The target was a bacterial HicB-like antitoxin, a domain-containing protein of a toxin-antitoxin system.

Target sequence: MMNSRHLQYNVIFRPEPEGGFTALVPSLAGCISFGKDLSKAKEMIIDAIQGYLASLQKHGEPIPSDDENFVSSISIPKSLKAHYA

Starting antibody Fv, with heavy (HC) and light (LC) chains each numbered sequentially: VH: DVQLQESGPSLVKPSQTLSLTCSVTGDLITRDLWSWIRKFPGNRLEYMGYVWFNGGIYYNPSLKSRISITRDTSKNQYYLDLNSVTTEDTATYYCANDMRFYWGQGTLVTVSA VL: DIVLTQSPATLSVTPGNSVSLSCRASQSVNMRLHWYQQKSHESPRLLIKYADTRGSGIPSRFSGSGSGTDFTLSINSVETEDFGMYFCQQSRYILFTFGGGTKLEIK

This is the structural model for those sequences.
């Protein structure tokens, strides 16, 4: 177990058709941000997490974390005959 | 084209449960953040609560004892139940997507004896 | 809860002139401040997201500025279609909150 003074949160970054990225934290319901590029989106979601956690603390609600999990992407070949969304 | 449509009764008696449906077309409620927001007479807007793409929910603490938000992903609908209503719950109720900023048309619900 | 105070409550303007609407937060919301327009019998429409970024399809006469606790929506050369209610909304702290609104009306 790492003795860290940091909490870990997994973040999903979604490119938007009009440009930029939406960022969201699945374990924190309603924790979202946007940035014009990936670097800005990361900066903005960090700030969103901080505000979110401050709200939970103020309300006396449990603080979740993603310390015991990680997320990875796995590639699967597409079928030539299938329609993928 | 994404469309959100609120439906339900326009008149509810005090002490009853106000129940509304948001029907979503053109997008999936298993994505983004989907909320219930109301506008009182006098133009005050209030977030009531929301459901997250993965089913997580958060309620306005002031409503927590009376509110329930649920969803049916097979129908692409989410729902509001507000128990024990009073005349102070008279408002226009909106469903909305807070990540893409889409709003439904709104439905006026009057709570009156 | 974070209180957003909008001023003025009512703003009278002659079309063609420019105006600024104010929103002040009770504590810092950083850049997580959004502006909406709502005309009579319509749903709110996003104008500005994250303090300074125009929503899709919003005319360039609308602009937003500020950070922290003090925010401004500017409308350059007001058009007759711009009259209605304007609301600010914060999304740094849950649950999200709205300001009390500014009514923009013809002078």

All structures and effects on binding described here came from computer prediction, not laboratory testing.

The first mutant was LC Met31→Val, and relative to the starting design, predicted binding improved. In CDR-L1, methionine had only grazed the target's Met44, whereas valine packed against it. A short, branched side chain may have settled against that helix more readily than a long, flexible one. This mutant became the template, the design on which further mutations were made.

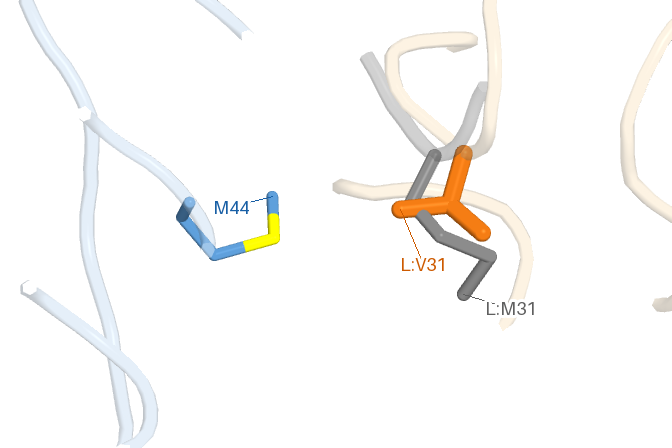
LC Met31→Val beside target Met44, with the old side chain in gray, the new one in orange and the target in blue. Each close-up shows one of several predicted models, with close polar atoms joined by dashes; the text follows the consensus of the predictions, so the two can differ.

LC Phe96→Trp seemed to leave predicted affinity lower. Either ring at this CDR-L3 position made only marginal contact with target Gly30, so the extra bulk bought nothing. Meanwhile, HC Trp52 lost its contacts with target Val25 and Leu28 and picked up Pro26, which may mean the larger ring disturbed the neighboring fit. Phenylalanine stayed.

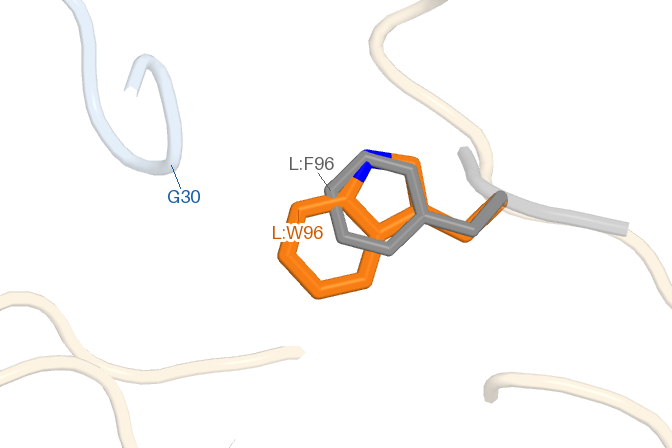
LC Phe96→Trp near target Gly30.

HC Leu33→Gly was expected to make binding neither stronger nor weaker. The CDR-H1 leucine had rested on target Gly30, and glycine, lacking a side chain, had no steady contact. Apparently that small patch was dispensable, or was offset by new packing from HC Trp52 and Tyr58. The template kept leucine.

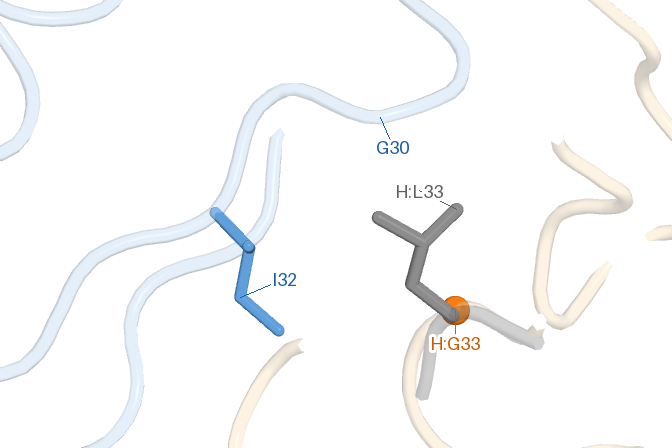
HC Leu33→Gly with target Gly30 and Ile32.

With LC Arg92→Trp, modelled binding deteriorated sharply. This CDR-L3 arginine had formed a salt bridge with target Asp47 and packed on both Asp47 and Gly51. Tryptophan still reached Gly51 and hydrogen-bonded to Asp47, but a neutral ring was probably a poor substitute for a positive charge facing a carboxylate. HC Trp52 also lost its hold on target Val25 and Leu28. The mutation was rejected.

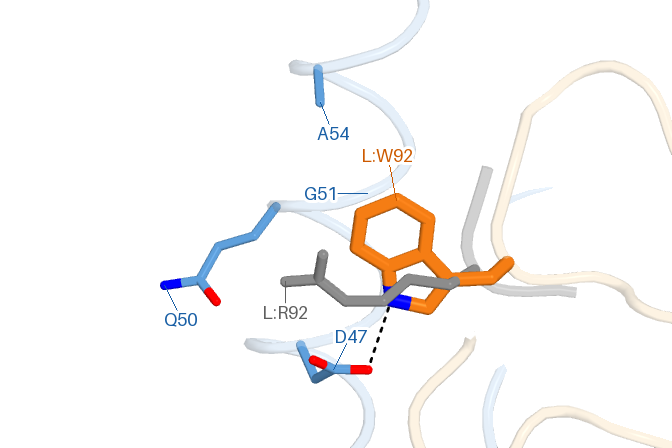
LC Arg92→Trp with target Asp47, Gln50, Gly51 and Ala54.

Next door, LC Tyr93→Trp appeared to lower computed affinity. Tyrosine had lain against target Gly51 and Ala54, small residues that let a side chain approach the helix closely. Tryptophan left Gly51 and sat on Ala54 and Ser55, while HC Tyr58 lost its hydrogen bonds to target His59 and Glu61. The wider ring may have shifted this edge of the interface, and it was not kept.

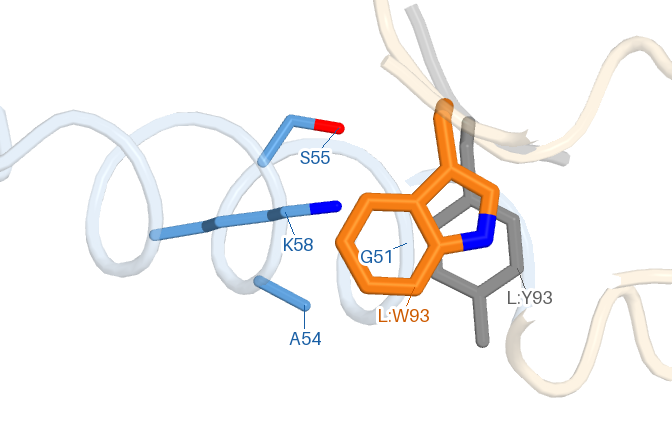
LC Tyr93→Trp with target Gly51, Ala54, Ser55 and Lys58.

There was reason to expect that HC Ile57→Leu would leave binding about as strong as before. Both isomers only brushed target Ala29 from CDR-H2, so changing the branching had little to act on. The template was unchanged.

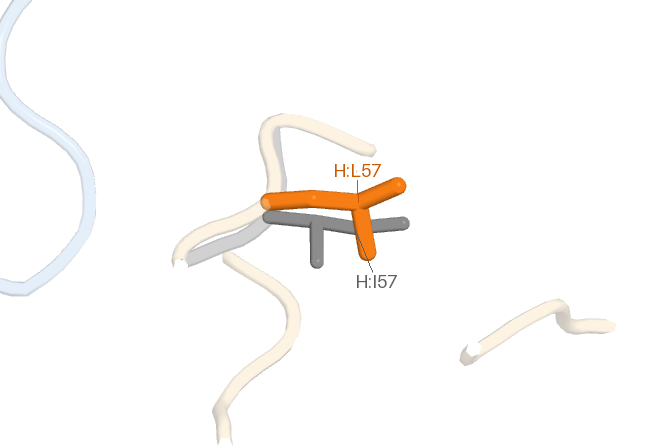
HC Ile57→Leu, with no target residue near enough to be drawn.

For LC Arg32→His, predicted binding improved on the template. The CDR-L1 arginine had made a salt bridge with target Asp47, hydrogen-bonded to Ser33 and the Met44 backbone, and packed on Met44 and Ala48. Histidine gave up the salt bridge but hydrogen-bonded to both Ser33 and Asp47, and packed on Ser33 and Ala48. Its compact polar ring plausibly fitted better between the target's strand and helix, with LC Arg92 still there to pair with the charge on Asp47. Histidine joined Val31 in the template.

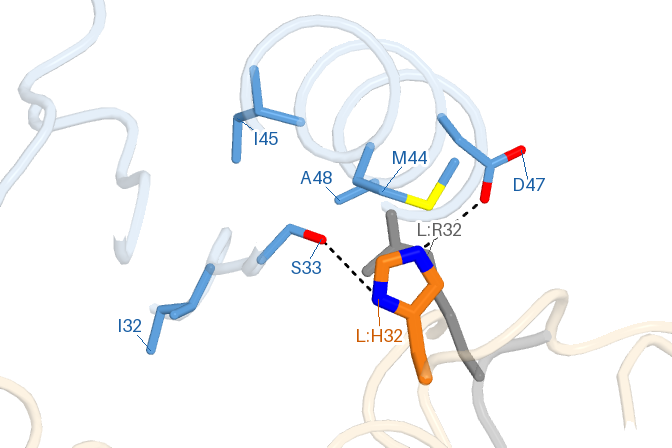
LC Arg32→His among target Ile32, Ser33, Met44, Ile45, Asp47 and Ala48.

LC Thr53→Val seemed to leave predicted affinity where it was. Replacing a hydroxyl with a methyl in CDR-L2 turned a glancing contact with target Phe34 into proper packing. That suited an aromatic neighbor, but LC Ile94 lost its packing on target Ser55, and no net benefit emerged. Threonine stayed.

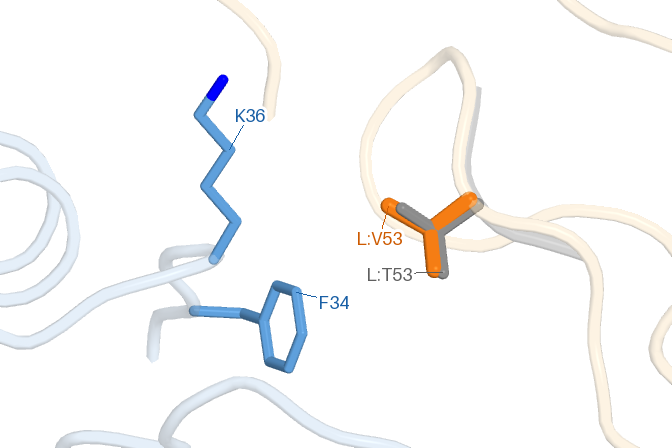
LC Thr53→Val with target Phe34 and Lys36.

HC Met99→Phe was expected to weaken binding. From CDR-H3, methionine had packed on target Leu24 and Ile32, a hydrophobic patch on the strands. Phenylalanine touched Thr22 and Ile32 instead, while HC Leu33 came off target Ile32 and LC His32 lost its hydrogen bond to target Ser33. A rigid ring may have been harder to accommodate here than an aliphatic chain. Methionine was retained.

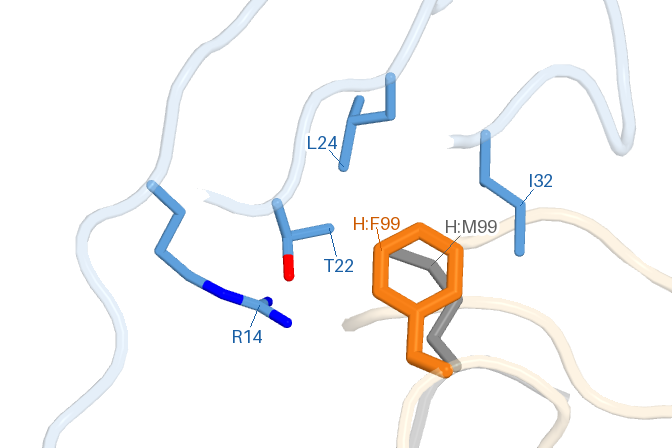
HC Met99→Phe with target Arg14, Thr22, Leu24 and Ile32.

With HC Asp32→Asn, computed binding deteriorated. The CDR-H1 aspartate had made a salt bridge with target Arg14, and asparagine reduced it to a neutral hydrogen bond. Since the two side chains are nearly the same size, the missing charge was the likeliest cause, although LC His32 again lost its bond to target Ser33. Aspartate stayed.

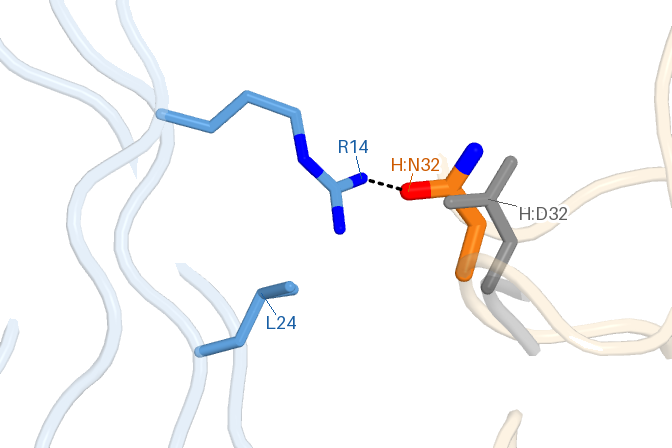
HC Asp32→Asn with target Arg14 and Leu24.

LC Val31→Gln appeared to raise predicted affinity. Glutamine preserved the packing that valine had made on target Met44 and added a hydrogen bond to Lys40. Its methylenes could supply the nonpolar contact, while its amide could accept a bond from lysine, something neither valine nor the original methionine had done. The template now carried LC Gln31 and His32.

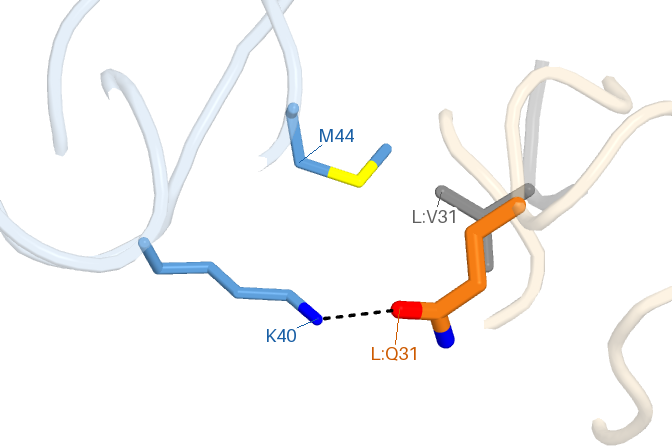
LC Val31→Gln with target Lys40 and Met44.

There was reason to expect neither stronger nor weaker binding from LC Ile94→Thr. Both CDR-L3 residues packed on target Tyr52 and Ser55 and hydrogen-bonded to Ser55 through their own backbone. That bond needs no particular side chain, and threonine's similar branching presumably preserved the packing. A new salt bridge between HC Lys64 and target Glu61 brought no clear advantage, and isoleucine remained.

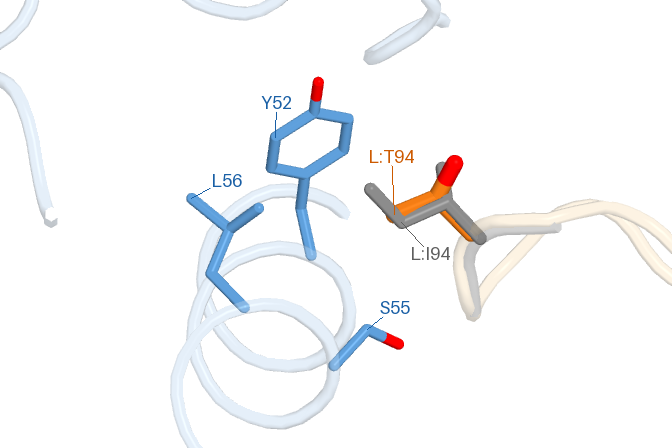
LC Ile94→Thr with target Tyr52, Ser55 and Leu56.

For HC Arg31→Asn, modelled binding was essentially unchanged. The CDR-H1 arginine had sat close to target Arg14, positive beside positive, and asparagine made no steady contact. Removing that pairing might have been expected to help, but perhaps flexible side chains and nearby HC Asp32 had already softened the repulsion. The mutation was not carried forward.

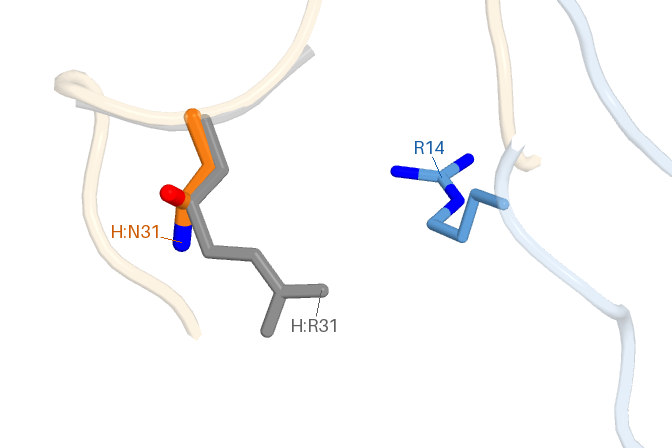
HC Arg31→Asn near target Arg14.

LC Asn30→Gly seemed to leave computed affinity about level. The CDR-L1 asparagine had hydrogen-bonded to and packed on target Asp47, which glycine hardly reached. LC His32 gained packing on Asp47 and LC Arg92 gained a hydrogen bond to its backbone, so these neighbors may have covered the loss. The template kept asparagine.

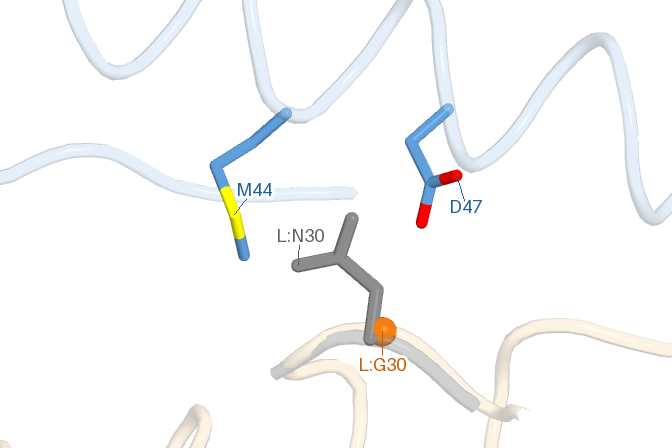
LC Asn30→Gly with target Met44 and Asp47.

HC Tyr58→Trp was expected to make little difference to binding. In CDR-H2, tyrosine had hydrogen-bonded to target His59 and Glu61 and packed on Glu61. Tryptophan dropped those bonds but spread over Leu56, His59 and Glu61, and HC Lys64 gained a salt bridge to target Glu61. It looked like an even trade, and tyrosine stayed.

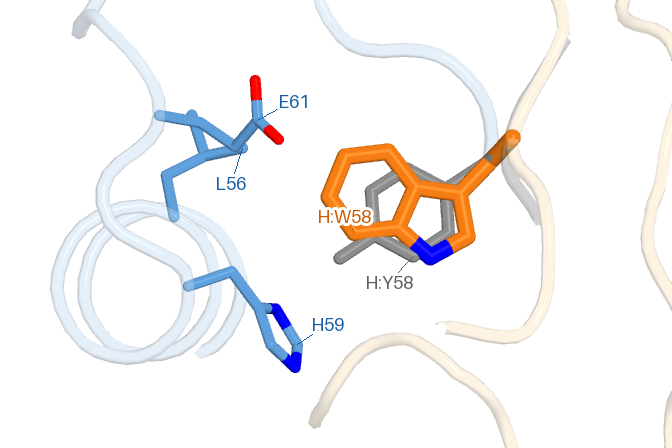
HC Tyr58→Trp with target Leu56, His59 and Glu61.

With HC Met99→Leu, predicted binding held steady. Leucine kept the packing on target Ile32 and lost that on Leu24. Phenylalanine had also lost Leu24, so its poorer showing was more plausibly due to its bulk and the neighboring contacts it disturbed than to that loss alone. Methionine remained in the template.

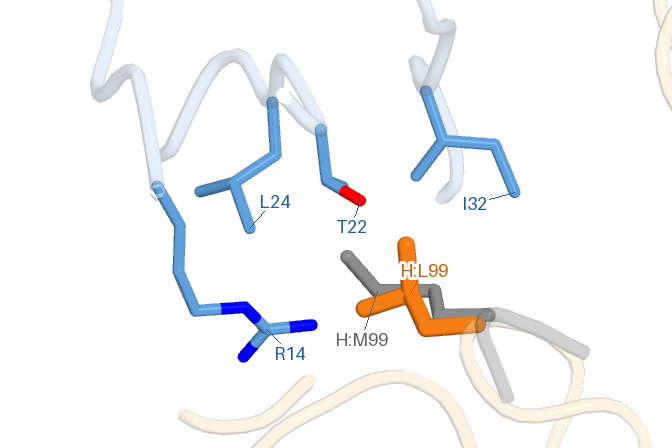
HC Met99→Leu with target Arg14, Thr22, Leu24 and Ile32.

LC Asp52→Ser appeared to leave modelled affinity much as it was. It removed a CDR-L2 salt bridge to target Lys36, and LC Thr53 stopped packing on that lysine too. Unlike the pairing with target Arg14, this one seemed expendable, perhaps because a lysine on a loop can be satisfied by water. Aspartate was kept.

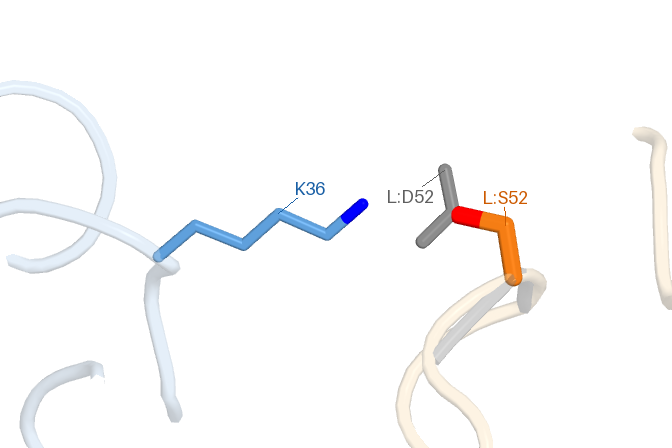
LC Asp52→Ser near target Lys36.

There was reason to expect binding similar to the template's from LC Tyr93→Leu. Leucine packed on target Gly51 as tyrosine had, and HC Tyr58 lost its bond to target His59 but kept Glu61. Together with the tryptophan mutant, this suggested that sitting neatly on Gly51 mattered more than being aromatic. The mutation was not adopted.

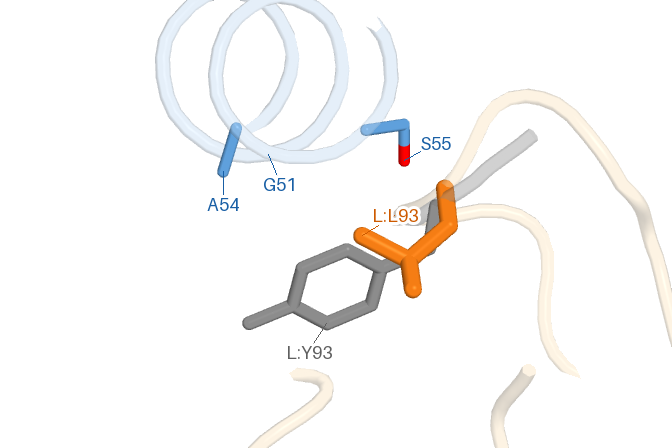
LC Tyr93→Leu with target Gly51, Ala54 and Ser55.

The best design overall was LC Met31→Gln + LC Arg32→His, with position 31 reached by way of valine. It had a confidently modelled interface and was predicted to bind far better than the starting design.

Final sequence: VH: DVQLQESGPSLVKPSQTLSLTCSVTGDLITRDLWSWIRKFPGNRLEYMGYVWFNGGIYYNPSLKSRISITRDTSKNQYYLDLNSVTTEDTATYYCANDMRFYWGQGTLVTVSA VL: DIVLTQSPATLSVTPGNSVSLSCRASQSVNQHLHWYQQKSHESPRLLIKYADTRGSGIPSRFSGSGSGTDFTLSINSVETEDFGMYFCQQSRYILFTFGGGTKLEIK

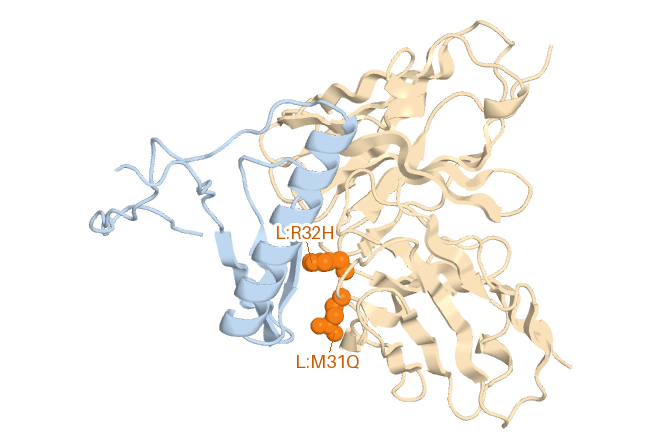
The final complex, with the target in pale blue, the binder in pale orange and the side chains that differ from the start as orange spheres.

Against this target, the predictions favored a close polar fit along the helix running from Lys40 to Ser55. LC position 31 did best with glutamine, which could pack on target Met44 and bond to Lys40, and LC position 32 preferred a compact histidine bridging target Ser33 and Asp47. They also favored keeping two charges, LC Arg92 opposite target Asp47 and HC Asp32 opposite target Arg14.

On the target's hydrophobic strand surface, the models favored methionine or leucine at HC position 99, against Ile32. HC Trp52 and Phe53 covered target Leu24 and Pro26, though neither was mutated to test its importance. Tyrosine or leucine suited LC position 93 over target Gly51, and isoleucine or threonine suited LC position 94 against target Tyr52 and Ser55. HC positions 31, 33, 57 and 58 and LC positions 30, 52 and 53 each tolerated the one substitution tried.

The changes to avoid, going by these predictions, were neutralizing either key charge and putting larger aromatic rings at LC positions 92, 93 or 96 or HC position 99.